The target is a tail assembly chaperone, or possibly one domain of it, and the binder is a 114-residue nanobody.

Target sequence: MTFEVPASQASIKQNQFEFKIPGERKGRSLPKMEFLPLGIRNRMAQAAKPLQAAEEAGRKPSDDELEAMGQVQLDLLERYSPGVTDALDETQLSALLVAWQEASGISVGE

Starting nanobody: QVQLVESGGGLVQAGGSLRLSCAASGSNIRFYNSGWYRQAPGKQRELVAAIGMFGRINYADSVKGRFTLSRDNAKNTVYLQMNSLKPEDTAVYYCNVDGLRSYWGQGTQVTVSS

Here is the predicted structure of the unmutated complex.
């Protein structure tokens, strides 16, 4: 018999972040950040390490370091909301990422 | 798309004070690095004061105890209170906000006369 993995806490509605893309009638959702799969959380943590090290050293993160973190965040949005990175401009995507962080109660820069 | 508007620069005598403001639009300063850099003629742009994504505030050694960085999340604005100004503080001061990439203001001139 096949082992069935138990349902994730991410599947609970209150652990979802809901949003709407302009021009779409149905909303979209993605898990709040603390409920993301471990592999995804590890990718986020790895991208954040150089930014944290720069901050602790009192230096500005490089453009490459910022871009790497930004790309991980955009990849995650696209994974859960296919087409979103083609539908929204930089300002809209930035606003969406901030709203996701706020809904998740996780702040990388507190 | 991201727009940074600096204000508060000007001419001041040594020992005086100025308060710089940087209002951001199209980005949210609460979750990203934000702060101030400066560039004097013939010199490289240098950090003055910045608050990072992880909450650390970093000051250049030359301004510690004299300058104070703060931000108002409701106004999406970062401030630099500059006290005990010296002629060596004369420079163009640039607001910097990071996000999906680094964004810079146009700069505001601060001139400290002796």

The site is mostly helical. It combines nonpolar target residues such as L51, L66, L74, L97 and V98 with polar Q73 and Q101, acidic E55 and E90, and a loop carrying K60 and P61. Numbering runs sequentially along each chain and follows no antibody scheme.

Every structure here, and every verdict on binding, comes from computer prediction and not from measurement. Each mutant is built on the running best, initially the starting nanobody, and compared with it. Substitutions are always in the binder.

## Mutant 1: CDR2 and CDR3

What do G55S and L100Q do? Binder G55 makes a backbone hydrogen bond to target E55, and binder L100 rests against target G70, L74 and L97.

Result: Predicted affinity is much lower, and no reliable pose emerges. Glutamine may be too polar for that leucine-lined patch, or the loop may need glycine's flexibility; either could be responsible.

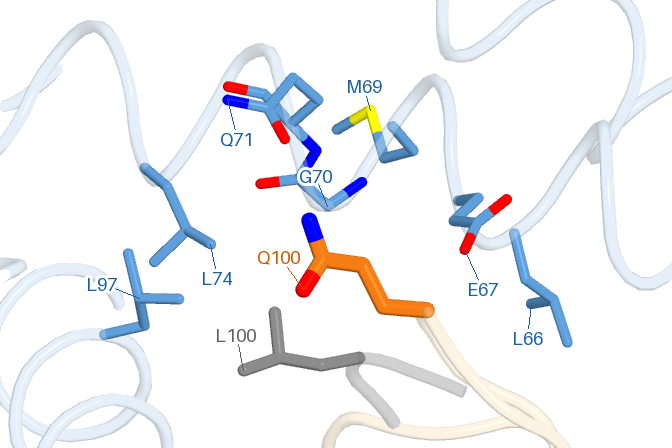
L100Q overlaid on the earlier pose near target G70, L74 and L97, with the old side chain gray, the new one orange and target residues blue. These views use one predicted model apiece and draw its polar contacts as dashes; only those that persist from model to model count as bonds in the text.

## Mutant 2: Neighbors in CDR2

How do F54L and G55D fare? Binder F54 lies against target A48, L51, Q52, E55 and V108, and both old residues hydrogen-bond to target E55 through their backbones.

Result: The mutant underperforms badly in silico and cannot be placed with confidence. Leucine offers less surface than the ring, and aspartate may repel target E55.

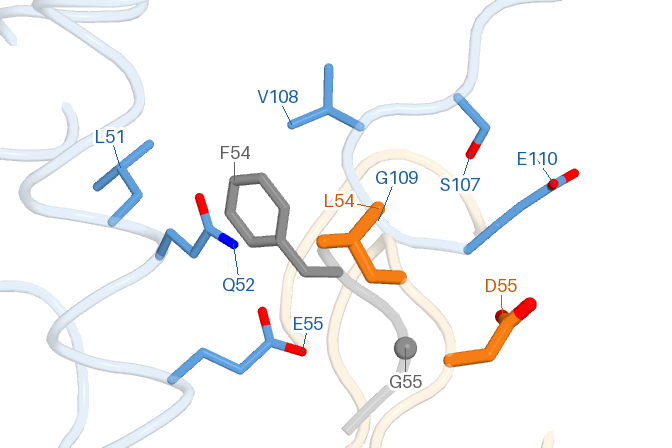
F54L and G55D overlaid on the earlier pose near target L51, Q52 and E55.

## Mutant 3: CDR1 and CDR2

What follows from R30S, N33Y and M53F? Binder R30 has no stable contact, N33 grazes target E55 and P61, and M53 touches target L51 and V108 while its backbone bonds to E55.

Result: Predicted affinity is lower. The pose shifts: binder S30 meets target S94, Y33 meets K60 and P61, and F53 keeps its backbone bond but moves onto M69. Leaving target L51 and V108 may cost more than these contacts repay.

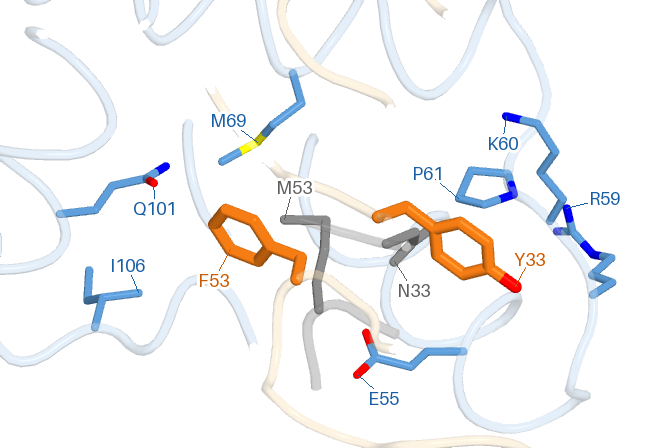
M53F and N33Y with target E55, K60, P61 and M69.

## Mutant 4: Two CDR1 positions

What about R30G and S34V, where neither old residue touches the target consistently?

Result: This pair underperforms heavily in silico, with no dependable pose. Lost contacts cannot explain it, though a change in loop shape might.

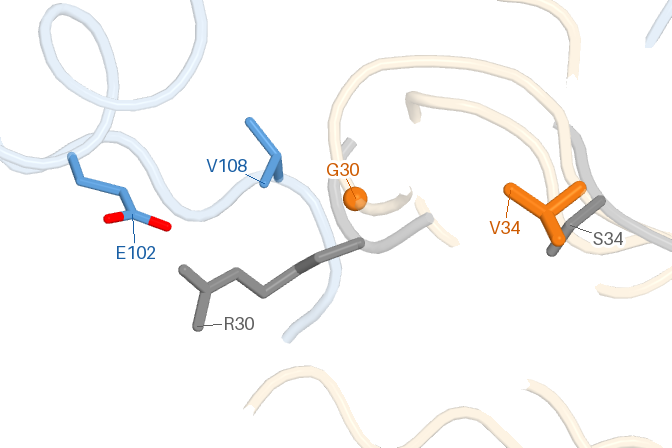
R30G and S34V with target E102 and V108.

## Mutant 5: Position 57

Does I57T matter, given that this CDR2 isoleucine has no lasting target contact?

Result: Predicted affinity is higher, and I57T enters the running best. The threonine makes no lasting contact either. Binder L100 gains target S94, while F31 loses target Q101 and S107, and N96 loses its bond to target K60. These changes do not explain the gain.

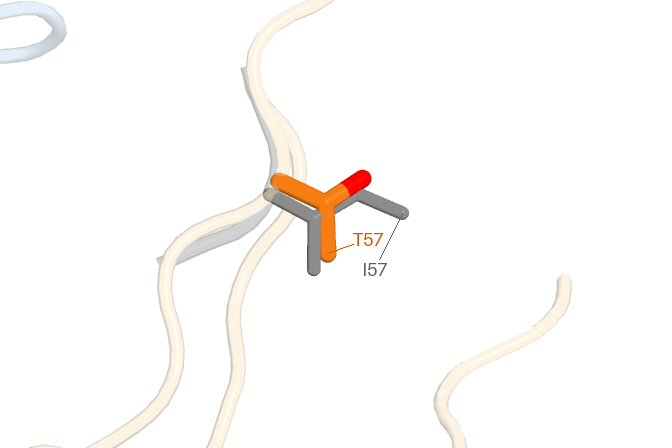
I57T, with no target residue close enough to draw.

## Mutant 6: Position 30

What does R30Y do? In the running best, this CDR1 arginine leans on target V98 and Q101 and hydrogen-bonds to the latter.

Result: Predicted affinity is far lower, and the placement is unreliable. A rigid ring may not fit the arginine's place with the rest of this loop unchanged.

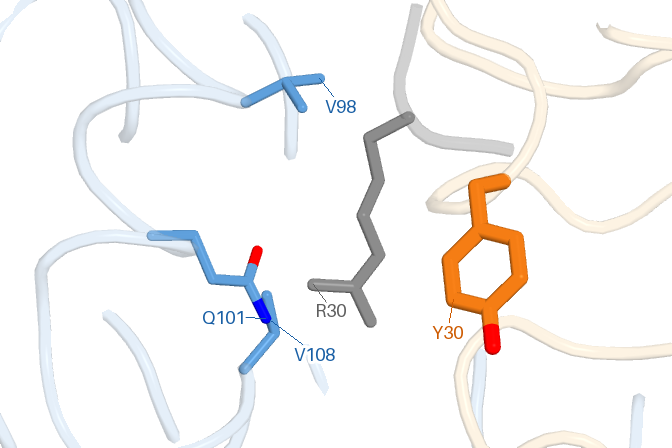
R30Y overlaid on the earlier pose near target V98, Q101 and V108.

## Mutant 7: Position 98

How does D98V fare in CDR3? The aspartate forms a salt bridge with target K60 and touches target L66.

Result: It underperforms sharply in silico and yields no trustworthy pose. Leaving target K60 without an acidic partner is a plausible cause.

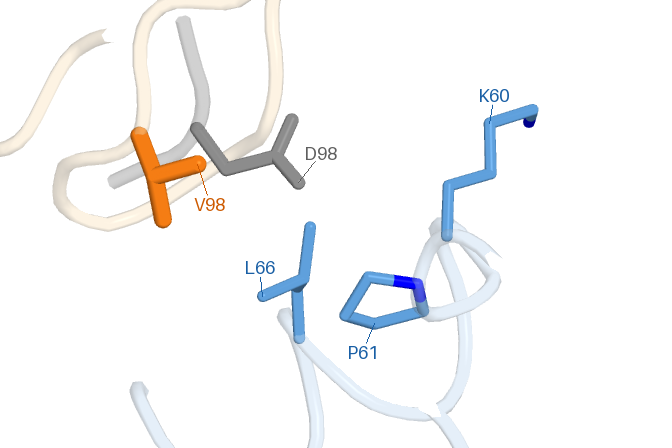
D98V with target K60, P61 and L66.

## Mutant 8: Position 33

What happens with N33Y alone? This CDR1 asparagine only brushes target K60 and P61.

Result: Predicted affinity is much lower, with no convincing pose. So slight an original contact offers little explanation, though the larger ring may need its surroundings to adjust.

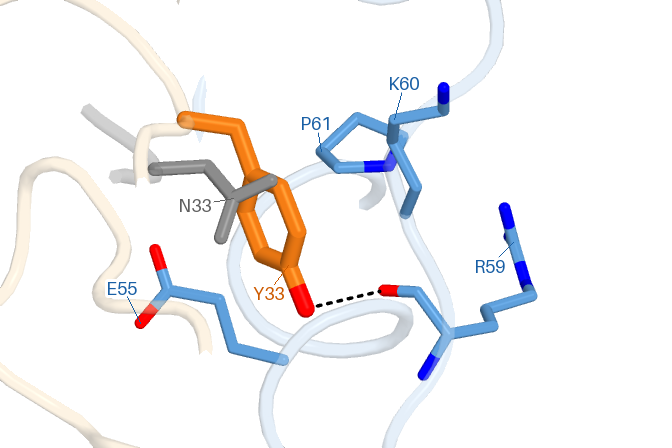
N33Y with target E55, K60 and P61.

## Mutant 9: Position 102

What is the effect of S102E in CDR3, where the serine hydrogen-bonds to target K60?

Result: The mutant underperforms by a wide margin in silico, and its pose is uncertain. A second acid near binder D98 and target D63 may crowd negative charge in this arrangement.

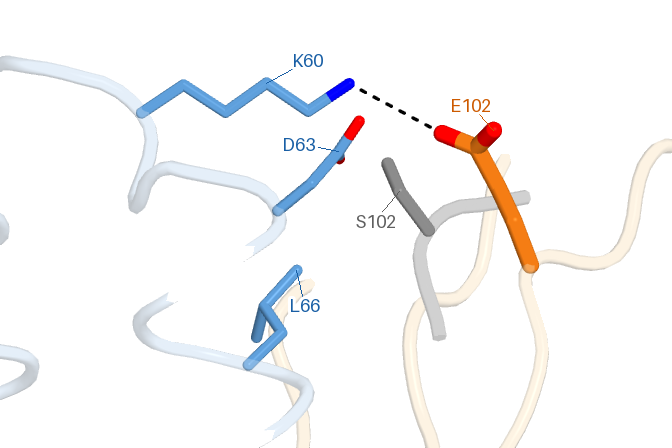
S102E with target K60, D63 and L66.

## Mutant 10: Positions 30 and 33

How do R30Y and N33Y behave together? Binder R30 contacts target V98 and Q101, while N33 skims target K60 and P61.

Result: The pair outperforms the running best in silico, and both are carried forward. Binder Y30 spreads over target Q73, S94, L97, V98 and Q101, hydrogen-bonding to Q73 and, through backbone, to S94. Binder Y33 settles on target K60 and P61, and Y32 gains target L51. Since each substitution loses alone, the rings probably support a CDR1 arrangement that needs both.

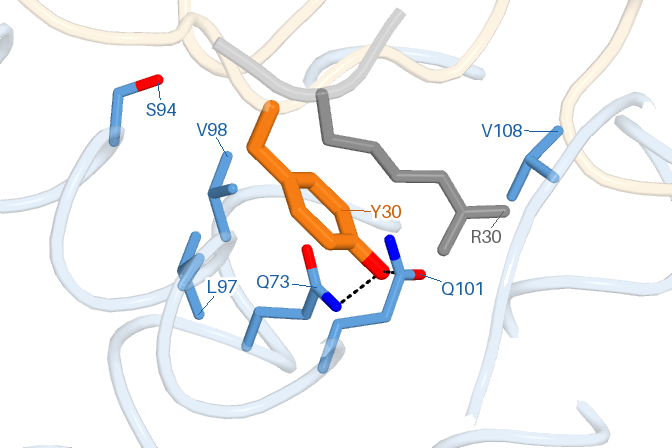
R30Y with target Q73, S94, L97, V98 and Q101.

## Mutant 11: Positions 51 and 102

What comes of I51S with S102E? Binder I51, in CDR2, just reaches target G109, and S102 now has no regular contact.

Result: Predicted affinity is lower. Binder E102 forms a salt bridge with target K60, but S51 makes no stable contact and Y32 loses its hydrogen bond to target Q73. A disturbed CDR1 may outweigh the new bridge.

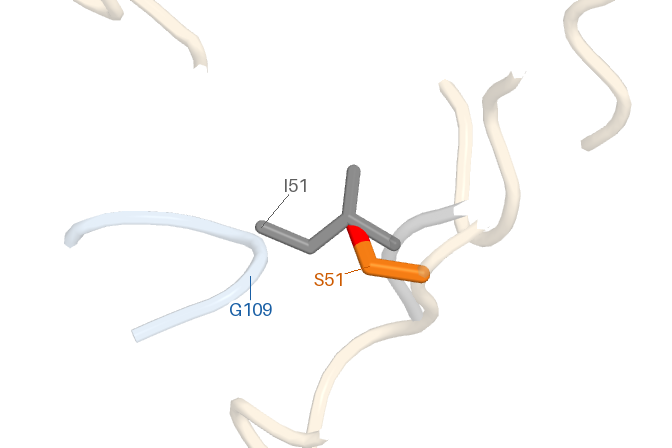
I51S with target G109.

## Mutant 12: Position 51

What does I51S do by itself, replacing that marginal contact with target G109?

Result: It also underperforms in silico, so it could account for the previous loss. The serine stays off the target, and binder Y32 lets go of target G70. Isoleucine probably supports the loops from within the nanobody.

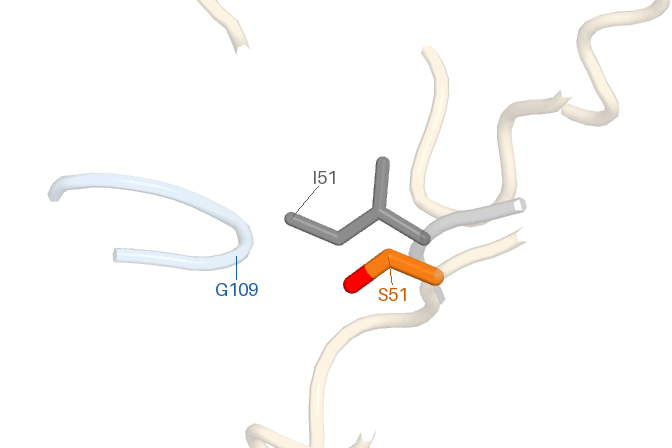
I51S, as a single substitution, with target G109.

## Mutant 13: Position 54

How does F54V compare? The binder's ring covers target A48, L51, Q52 and E55, with a backbone bond to E55.

Result: Predicted affinity is lower. Valine keeps the bond and touches target Q52, E55 and E56, but leaves A48 and L51 to binder M53. Binder Y32 again loses target G70. Valine seems too small to fill the ring's place.

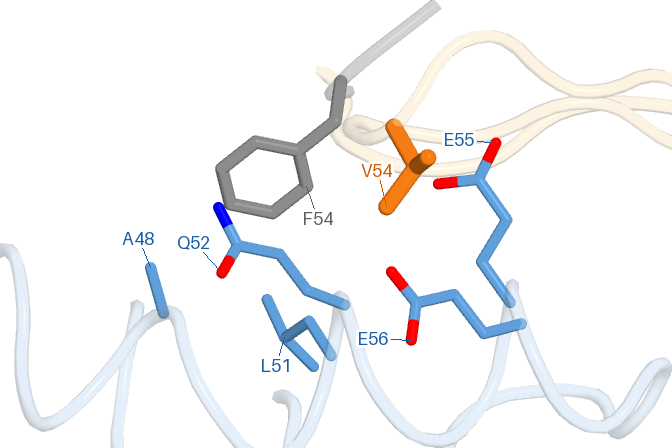
F54V with target A48, L51, Q52, E55 and E56.

## Mutant 14: CDR1 and CDR3

What do F31I, D98V and S102E do together? Binder F31 touches target V108, D98 pairs with target K60 and touches L66, and S102 has no consistent contact.

Result: Predicted affinity is higher, and all three join the running best. Binder E102 takes over the salt bridge to target K60, while binder V98 keeps a nonpolar side chain against target L66. Binder I31 has no stable contact, and M53 picks up target V108.

D98V and S102E each lost alone on an earlier design, which suggests that moving the acid suits this site better than removing or doubling it. However, F31I and the tyrosines added since then may contribute.

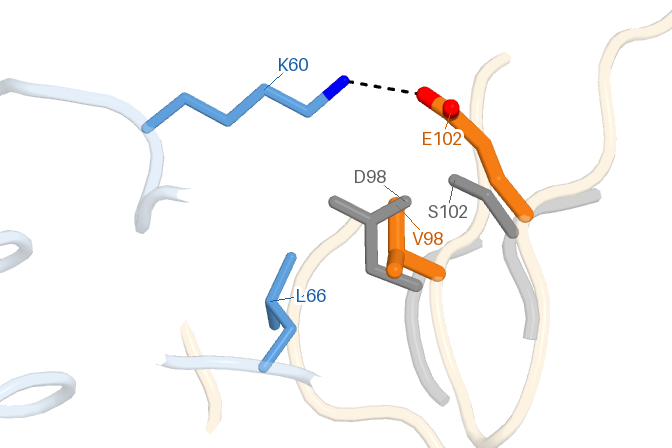
D98V and S102E with target K60 and L66.

## Mutant 15: Position 32

What does Y32F change? This CDR1 tyrosine contacts target L51, L66, M69, G70 and Q73, hydrogen-bonding to Q73 and the backbone of G70.

Result: The mutant underperforms severely in silico. Phenylalanine retains target L51, L66 and M69 but loses both bonds, and binder Y30 slips off target V98 and its bond to Q101. The missing hydroxyl probably anchors the loop.

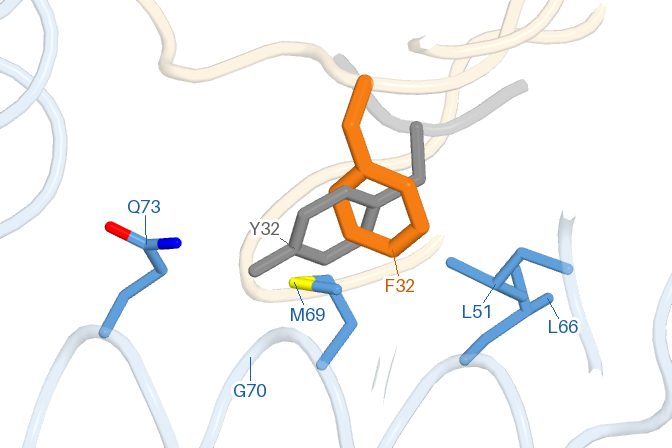
Y32F with target L51, L66, M69, G70 and Q73.

## Mutant 16: Across the CDRs

How do N28I, G52D and R101Q fare? Binder N28 touches target V98, G52 grazes target E55, and R101 holds target E90 through a salt bridge and a backbone bond.

Result: Predicted affinity is far lower, and no pose is credible. Losing the bridge and placing an acid near target E55 are both plausible causes, but none of the three is tested alone.

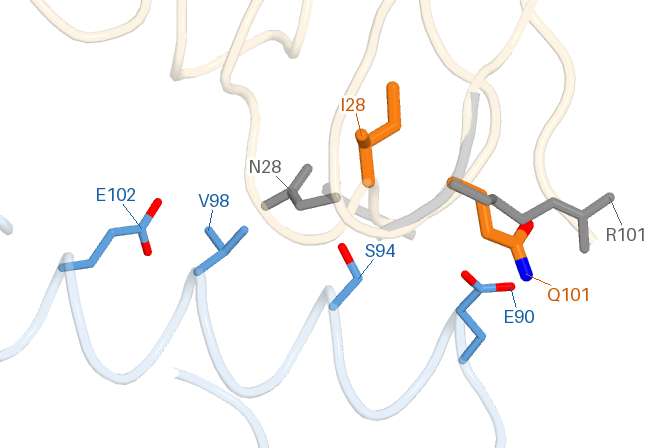
N28I and R101Q overlaid on the earlier pose near target E90, S94 and V98.

## Mutant 17: Positions 30, 55 and 58

What follows from Y30L, G55K and N58R? Binder Y30 contacts target Q73, S94, L97, V98 and Q101. Binder G55 and N58 hydrogen-bond to target E55, and N58 also touches target G58.

Result: The trio underperforms in silico. Binder L30 keeps target S94, L97 and V98 but loses both glutamines. Binder K55 hardly reaches target E55, and R58 bonds to the backbone of target G58 instead. The added positive charge apparently fails to replace the lost hydrogen bonds.

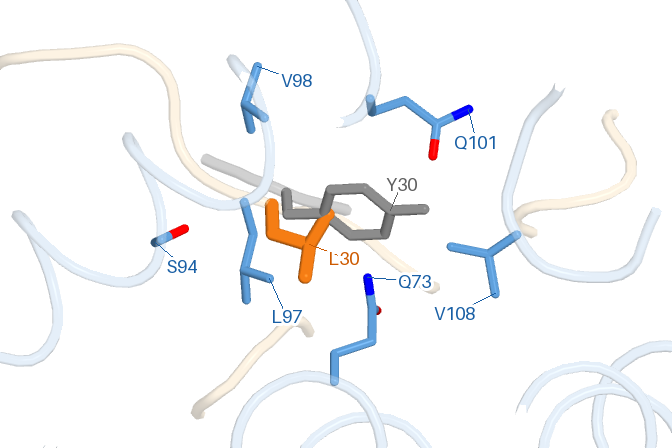
Y30L with target Q73, S94, L97, V98 and Q101.

## Mutant 18: Position 56

What does R56N do in CDR2? The arginine lies along target E55 and E56, with a backbone bond to E55.

Result: Predicted affinity is about the same, and the running best stands. Asparagine keeps the backbone bond and adds another hydrogen bond to target E55, but loses E56. Positive charge seems dispensable here.

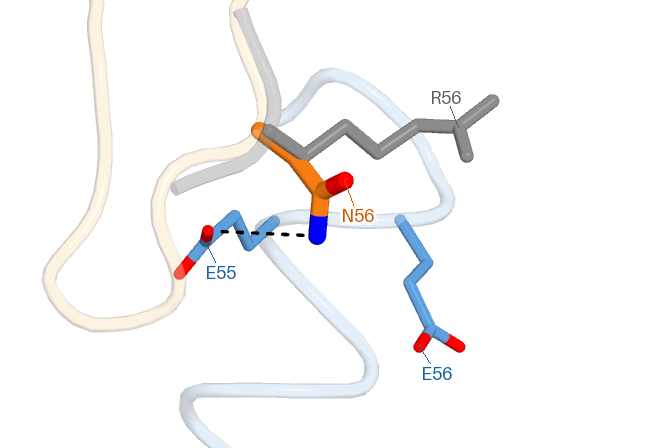
R56N with target E55 and E56.

## What this target wants

The best design overall is mutant 14, carrying R30Y, F31I, N33Y, I57T, D98V and S102E. It far outperforms the starting nanobody in silico, and its interface is predicted with confidence.

Its sequence: QVQLVESGGGLVQAGGSLRLSCAASGSNIYIYYSGWYRQAPGKQRELVAAIGMFGRTNYADSVKGRFTLSRDNAKNTVYLQMNSLKPEDTAVYYCNVVGLREYWGQGTQVTVSS

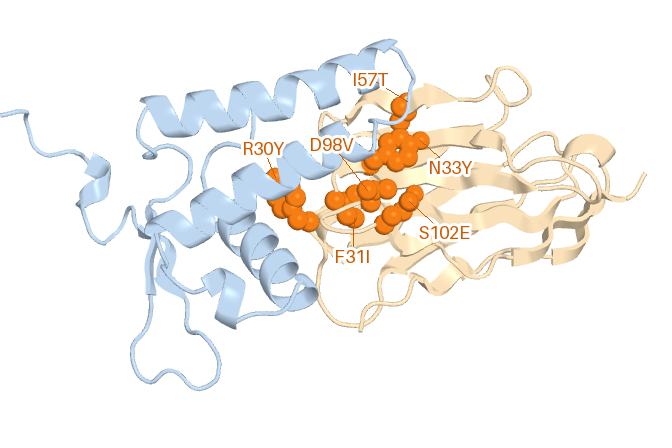
The whole complex, with the target pale blue, the binder pale orange and side chains that differ from the start as orange spheres.

In CDR1, the predictions favor three tyrosines. Binder Y32 combines a ring against target L51, L66 and M69 with hydrogen bonds to G70 and Q73. Binder Y30, over target L97, V98 and Q101, and Y33, on target K60 and P61, are favored as a pair.

In CDR2, they favor a large nonpolar ring at binder position 54 and backbone hydrogen bonds to target E55. Position 56 accepts arginine or asparagine. Away from the main contacts, I51 and T57 are preferred. Every mutant replacing binder G55 loses, though each carries other substitutions too.

In CDR3, the favored arrangement gives target K60 one acidic partner, binder E102, with valine at binder position 98 against target L66. Binder L100, on target L74, L93 and L97, and R101, paired with target E90, look worth keeping, though neither is changed alone.

The predictions argue against removing the hydroxyl of binder Y32, shrinking F54 or I51, leaving target K60 without an acid and, more tentatively, putting acids beside target E55. They also caution against judging substitutions only singly, since several that lose alone belong to the best design.